Substitutions in a minibinder against a Babesia DNAJ homolog

The target was the putative DNAJ homolog subfamily C member 24 from Babesia, possibly just one domain of it.

Target sequence: MDPSVLRDLVKAATVLKLNNKPSIDRQDVRRSYRQAVKEVHPDKSGGSADAFNEVKWAYVILERYFDHVHDSANAGRPQGHAFHQPLNRDDLLFSEGDGAYFHQCRCGDLVEIATVVIALGITSYTCETCSLVYTLKHD

Starting binder sequence: QSLVSAFLDDAAREARGKSPRHRRIIERNVRIRRRAKGYDMRAARRLARNLEESDPELGRFYRRIIERQIRLARQ

In silico complex, binder last:
């Protein structure tokens, strides 16, 4: 998964308050979107068009992700290549404050694996510094 | 102050003298490792050993700081 796409998904899930769920499906996204729209109504104290636009953006990003997952499953594309290095969640560092696990890449930098992208079912992660690809095993 | 906390503080101080690439990596690692559940000196030693194969300068950097903090803790 492209790191910029992952960052957008993390931000979108945070906007919709989905970042603490162990698993996120399309219905979770839709329920949270409907609730968030009610909360950012322009007539509320502190309400704004910017807040509404951010909520709408988050919904579009997450719906696009689930459309992509659906299309990829229907195409029958193989997943996992011989060049991916496997990871076990138990071997990762965890930071509660960051909401993420971290893998130490061979290059010495850390690969961030946000809990929210795990909840979305994403298993492939790329080091931004050296481009090595890691695959997180499912439980 | 715990030994691993002293190690992380020392690494952050010494990062200032490193290349921009190494400084970024060290500072990111220090920030995250301070917050990571269960991070200890065994994990810090493992980090240094693994790096000596792939990035010997960075591996030696961590090893020197670990050794310094162990020596200081014996006083």
């Amino acid at each position: 998964m492209d790191p910029s796409v992952l960052r957008d998904l993390v931000k979108a899930a945070t906007v919709l308050k989905l970042n603490n769920k162990p698993s996120i499906d399309r219905q979770d996204v839709r329920r949270s979107y409907r609730q968030a729209v009610k909360e950012v109504h322009p007539d509320k104290s502190g309400g704004s068009a910017d807040a509404f636009n951010e909520v709408k953006w988050a919904y579009v990003i997450l719906e696009r992700y689930f459309d992509h997952v659906h299309d990829s499953a229907n195409a029958g594309r193989p997943q996992g290549h011989a060049f991916h290095q496997p990871l076990n969640r138990d071997d990762l560092l965890f930071s509660e404050g960051d909401g993420a696990y971290f893998h130490q890449c061979r290059c010495g930098d850390l690969v961030e694996i946000a809990t929210v992208v795990i909840a979305l079912g994403i298993t492939s992660y790329t080091c931004e510094t050296c481009s090595l690809v890691y695959t997180l095993k499912h439980d | 102050q715990s030994l691993v906390s002293a190690f992380l503080d020392d690494a952050a101080r010494e990062a200032r003298g490193k290349s921009p690439r190494h400084r970024r990596i060290i500072e990111r690692n220090v920030r995250i490792r301070r917050r990571a559940k269960g991070y200890d000196m065994r994990a810090a030693r493992r980090l240094a050993r693994n790096l000596e194969e792939s990035d010997p300068e960075l591996g030696r950097f961590y090893r020197r700081i670990i050794e310094r903090q162990i020596r200081l803790a014996r006083q």

All the structures and binding effects that follow came from computation, and none from measurement.

Applied to the starting binder, our first reference, N50D was predicted to be highly detrimental to binding. Asn50, in the binder's third helix, had only grazed the target's Gln104, and with aspartate the complex could not be modelled reliably. The substitution added a negative charge with little change in shape, but so faint a contact did not explain so large a loss.

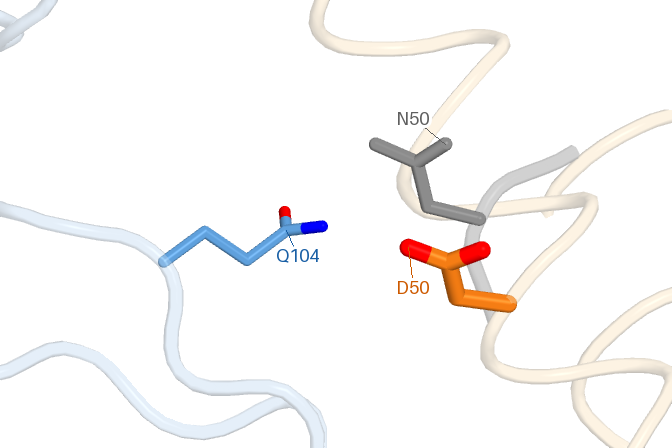
N50D near the target's Gln104, with the old side chain in gray, the new one in orange and target residues in blue. The close-ups each come from a single predicted structure, whose polar contacts are dashed; the description keeps to bonds found in a majority of the models.

With R28Y introduced, the predicted affinity fell. Arg28, in the second helix, had formed a salt bridge with the target's Asp109 and a hydrogen bond to the backbone of its Leu110. The tyrosine design had no dependable binding geometry. Presumably an uncharged ring could not replace a long, positive side chain that served two partners at once.

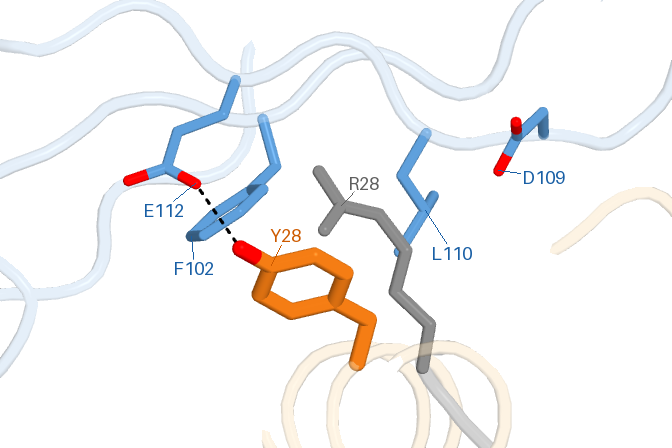
R28Y with the target's Phe102, Asp109, Leu110 and Glu112.

With R35Y, the binder was expected to grip the target less well. Further along the same helix, Arg35 had rested against the target's Gly97, hydrogen bonded to its backbone and paired with Asp98. With tyrosine, the binder's placement became uncertain. Here too, the loss of a positive charge facing an aspartate was a likely cause.

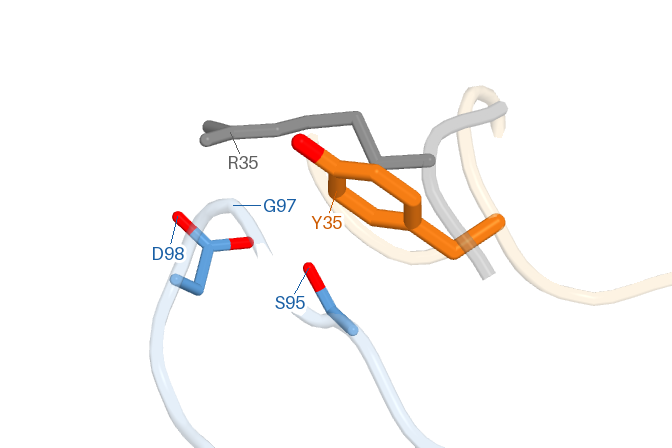
R35Y with the target's Ser95, Gly97 and Asp98.

R49L was predicted to benefit binding. Neither arginine nor leucine at this third-helix position kept in contact with the target, although the binder's Ser54 now packed against the target's Arg106. Leucine suits a helix well and may have steadied this one, but any such effect was indirect. This design became the reference.

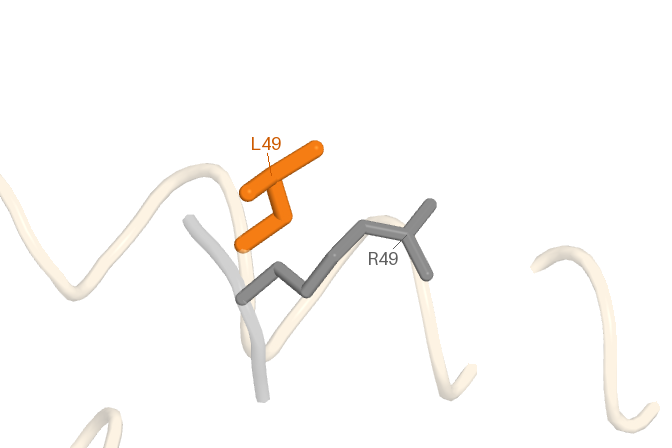
R49L, with no target residue near enough to be drawn.

When L51N was added, the computed affinity dropped sharply. Leu51, in the third helix, had lain against the target's Gly108, and asparagine hydrogen bonded to that residue's backbone instead. Why would a new hydrogen bond not help? Glycine leaves a bare patch that a leucine can cover, and a polar bond, which must compete with water, probably did not repay the lost packing.

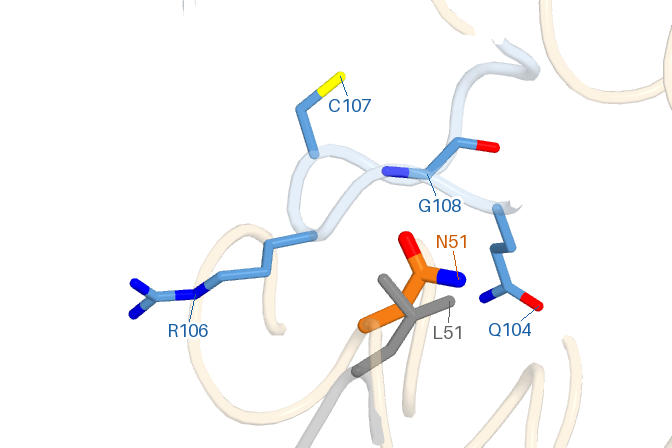
L51N with the target's Gln104, Arg106, Cys107 and Gly108.

With L47E, the modelled grip on the target was far weaker. Leu47, a turn earlier in that helix, had packed against the target's Gln104, whereas the glutamate design found no convincing fit. Burying a charge where a nonpolar side chain used to sit is costly, and that may have been the trouble.

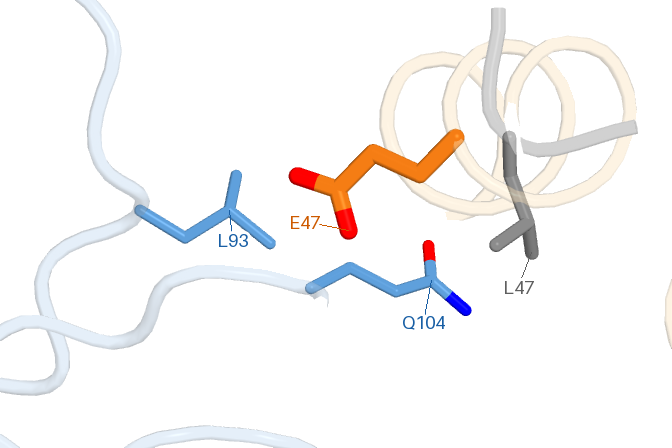
L47E with the target's Leu93 and Gln104.

A36I was predicted to improve binding. In the loop after the second helix, isoleucine kept alanine's contact with the target's Leu93 and offered it more nonpolar surface, a plausible source of the gain. The binder also shifted. Its Arg21 hydrogen bonded to the backbone of the target's Glu128, and its Arg24 came up against the target's Arg7 despite their like charges. Meanwhile the binder's Ile25, Asn29 and Lys37 lost contacts with the target's Asp109, Gly108 and Phe94, respectively. The reference now carried R49L and A36I.

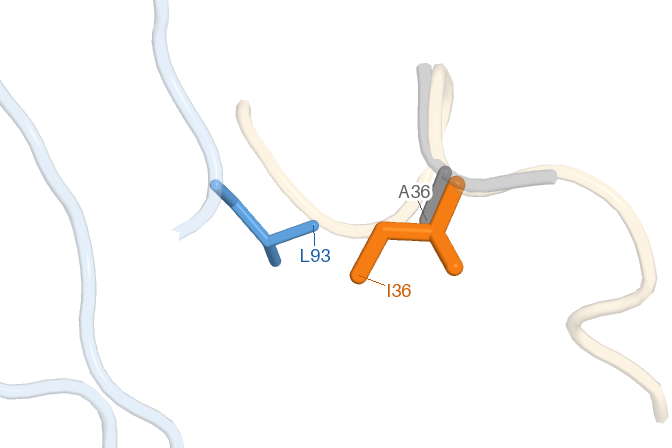
A36I with the target's Leu93, the earlier binder laid onto the new pose.

With R21Q introduced, the expected affinity fell steeply. Early in the second helix, Arg21 had reached the backbone of the target's Glu128, but the shorter, neutral glutamine held on to nothing. The binder's Ile25 also came away from Glu128, its Arg28 from the target's Phe102, and its Leu51 from the backbone of the target's Cys107. Arginine's reach may have helped to secure this pose.

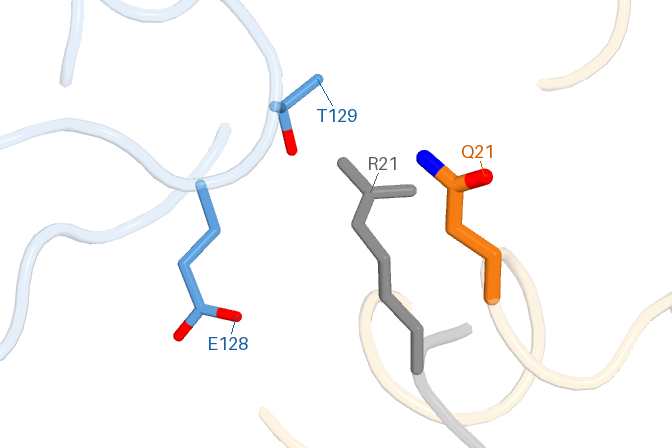
R21Q with the target's Glu128 and Thr129.

With R21P, the binder was predicted to hold the target much less well. Proline, which cannot donate a hydrogen bond, likewise lost the link to Glu128. The binder moved, and its Arg24 left the target's Arg7 and Glu128, while its Ser54 gained a hydrogen bond to the backbone of the target's Arg106. Proline can distort a helix, but the glutamine result suggested that removing arginine was damage enough.

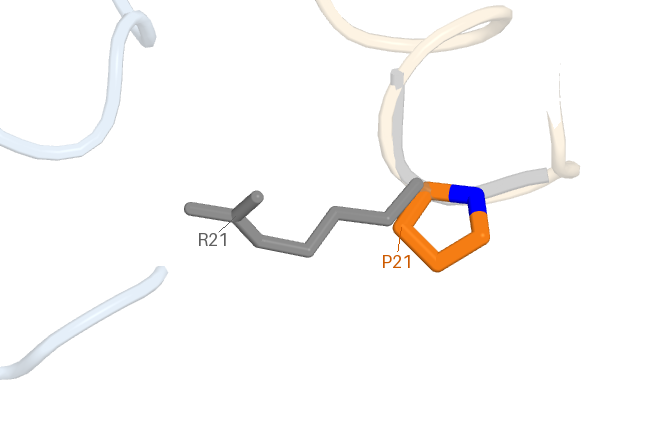
R21P, with no target residue close enough to appear.

R21N was computed to be very harmful to binding. Asparagine is shorter even than glutamine, and in place of the arginine bonded to the target's Glu128 it left the complex poorly defined. All three replacements gave up both length and positive charge, so we could not tell which mattered more.

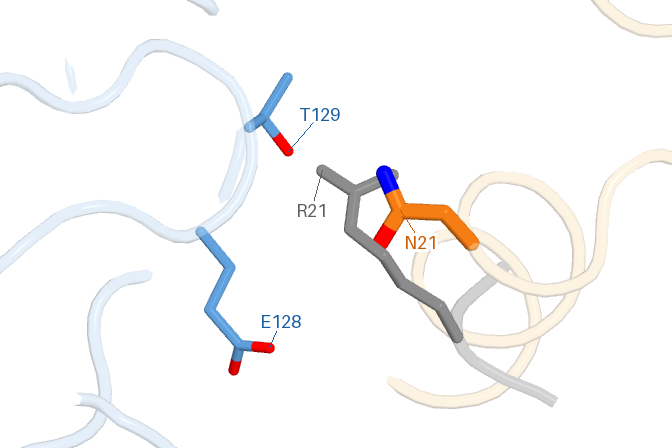
R21N with the target's Glu128 and Thr129.

After R28D, the predicted affinity was far lower. In this reference, the binder's Arg28 formed salt bridges with the target's Asp109 and Glu128, packed against Phe102 and bonded to the Leu110 backbone. The aspartate design had no trustworthy pose. Like tyrosine, aspartate removed the positive charge, and it probably added repulsion from the acidic neighbours as well.

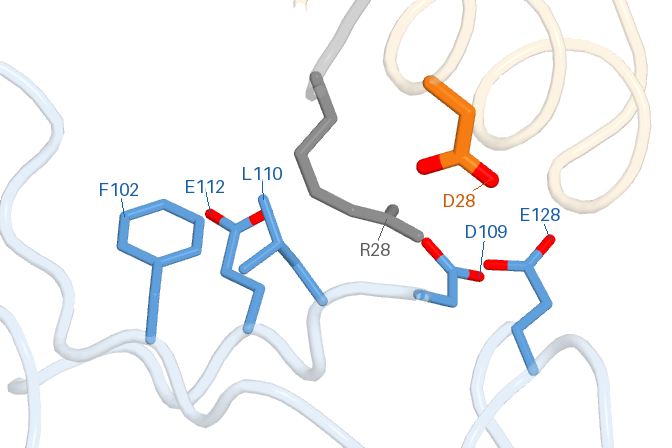
R28D with the target's Phe102, Asp109, Leu110, Glu112 and Glu128.

With S54N, the binder's modelled hold on the target weakened. Ser54, in the third helix, had sat against the target's Cys130, whereas asparagine hydrogen bonded to the backbone of Thr129 and the binder shifted. Its Arg28 and Arg33 gained salt bridges to the target's Glu112 and Asp109, but its Arg21 lost the bond to Glu128. Perhaps the smaller serine simply fitted better, and the new salt bridges did not make up the difference.

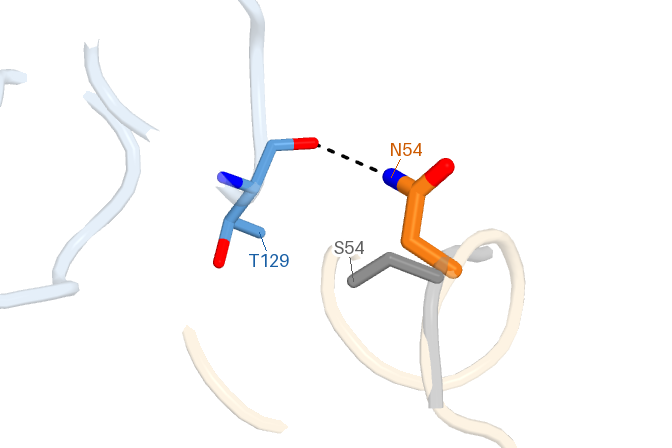
S54N with the target's Thr129, the earlier binder laid onto the new pose.

Applied to the reference, R24H was predicted to impair binding severely. Arg24, in the second helix, had lain close to the target's Arg7 but also formed a salt bridge with its Glu128. Histidine, shorter and mostly uncharged, made no lasting contact. The pose changed, and the binder's Arg21, Ile25 and Arg28 all lost contacts too. The arginine's attraction to acidic residues apparently outweighed any repulsion from Arg7.

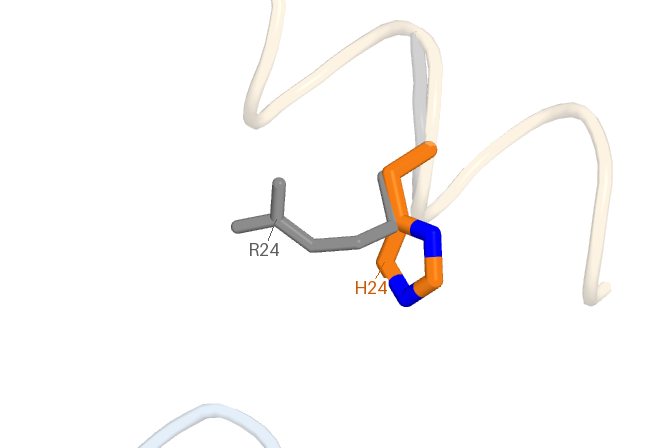
R24H, with no target residue within drawing range.

With A43K introduced, the predicted affinity rose. Neither alanine nor lysine at this third-helix position engaged the target steadily, yet the binder shifted. Its Ile25 settled against the target's Gly108 and Asp109, and its Asn29 regained the hydrogen bond to the Gly108 backbone. Its Arg24 moved off the target's Arg7, and its Arg21 released Glu128, so that bond was evidently not needed in every pose. Extra positive charge may have suited this acidic face, though no lysine contact showed it. A43K joined R49L and A36I in the reference.

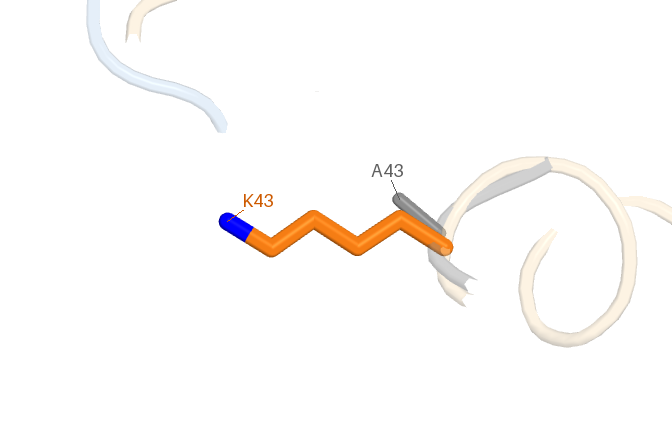
A43K, with no target residue near enough to be shown.

With R35N, the binder was expected to grip the target far less firmly. Its Arg35 had still been paired with the target's Asp98, and with asparagine no clear binding arrangement emerged. A large aromatic and a small polar residue had now both scored below arginine here, which pointed to the salt bridge as the feature that counted.

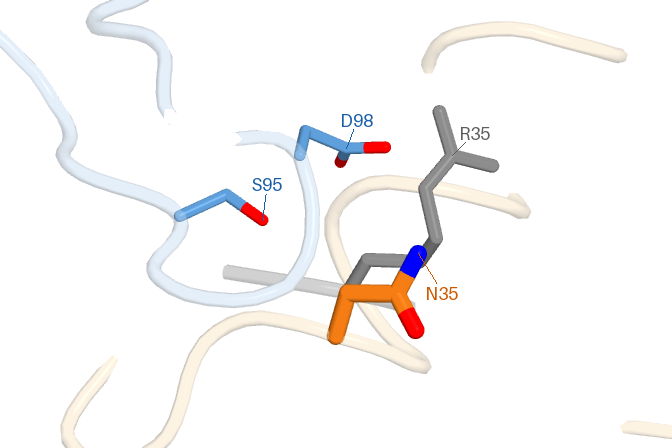
R35N with the target's Ser95 and Asp98.

G38A was predicted to be strongly detrimental to binding. Gly38, in the loop between the second and third helices, had no persistent target contact, yet alanine left the binder's position in doubt. Glycine can take backbone angles that other residues find difficult, and the loop may have needed that freedom to present its neighbours to the target.

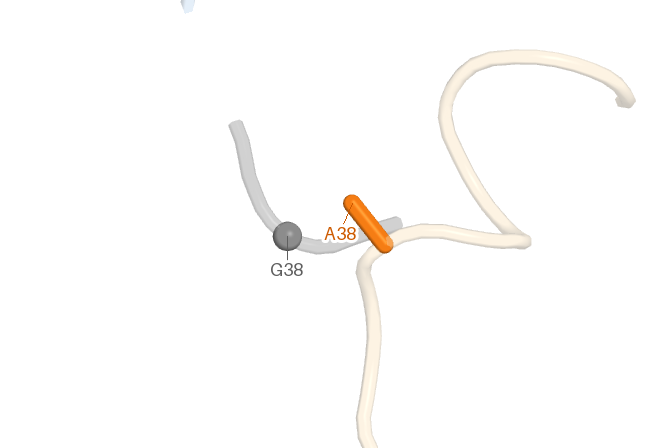
G38A, with no target residue close enough to be drawn.

Once R68N was introduced, the computed affinity dropped a long way. Arg68, in the fourth helix, had not held on to the target, but the asparagine design could not be placed with any assurance. The contacts offered no explanation. Asparagine is less suited to a helix, so an effect on the binder's own fold was one possibility.

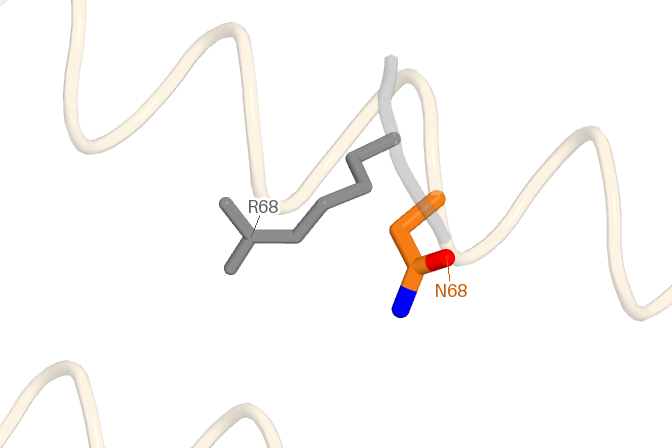
R68N, with no target residue in range to be shown.

With L51Y, the predicted grip was much poorer. The binder's Leu51 had again been covering the target's Gly108, and the tyrosine design lacked a well-defined pose. The ring may have been too bulky for this stretch of target backbone. Together with the asparagine result, this suggested a site that preferred a nonpolar side chain of moderate size.

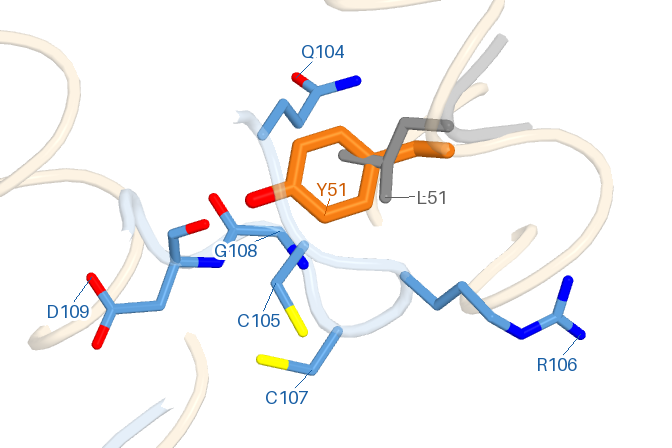
L51Y with the target's residues Gln104 through Asp109.

I25Q was predicted to weaken binding greatly. Ile25, in the second helix, had packed against the target's Gly108 and Asp109, and with glutamine the modelled complex became unreliable. As at position 51, a flexible polar side chain seemed a poor replacement for a compact hydrophobic one beside the target's glycine.

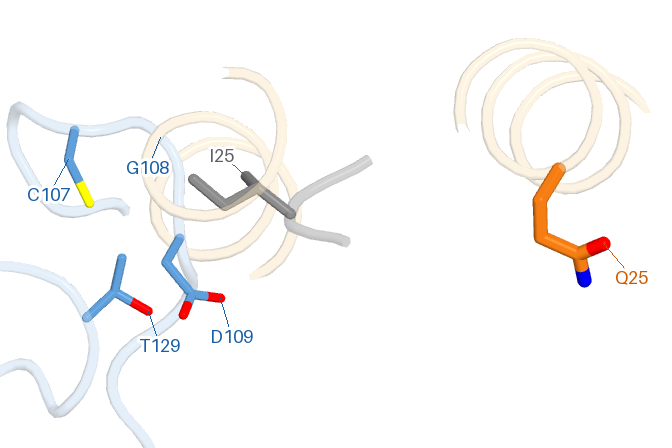
I25Q with the target's Cys107, Gly108, Asp109 and Thr129.

The best design overall therefore combined R49L, A36I and A43K. It was predicted to bind far better than the starting binder, and its interface was modelled with confidence.

Final binder sequence: QSLVSAFLDDAAREARGKSPRHRRIIERNVRIRRRIKGYDMRKARRLALNLEESDPELGRFYRRIIERQIRLARQ

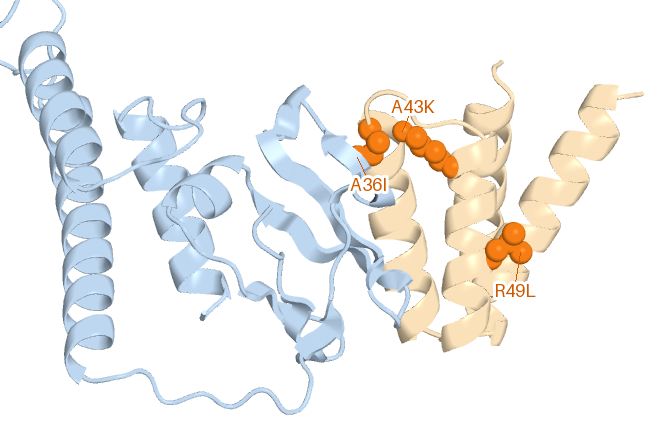
The final complex, with the target in pale blue, the binder in pale orange and the side chains that differ from the start as orange spheres.

So what did this target want from a binder? The predictions favored long, positive side chains facing its aspartates. In the final design, the binder's Arg24 and Arg28 paired with Asp109, Arg35 with Asp98, and Arg46 with Asp91. Every replacement tried at positions 24, 28 and 35 lowered predicted binding, as did those at position 21 in an earlier pose.

They also favored medium-sized hydrophobic side chains over the target's strands. The binder's Ile25 and Leu51 covered Gly108, Leu47 lay against Leu93 and Gln104, and Ile32 against Phe102 and Leu110. Ile36, the only retained substitution in steady contact with the target, met Leu93, Phe94, Ser95 and Phe102. Around this packing, the binder's Asn29, Lys37 and Ser54 hydrogen bonded to the target's backbone, and its Arg33 to Gln104, although positions 29, 32, 33, 37 and 46 were never varied.

The predictions argued against acidic residues at binder positions 28, 47 and 50, polar ones at 25 and 51, and extra bulk at 51 and 54. Away from direct contact, they favored keeping Gly38 and Arg68 and adopting Lys43 and Leu49, so even residues that did not touch the target deserved care.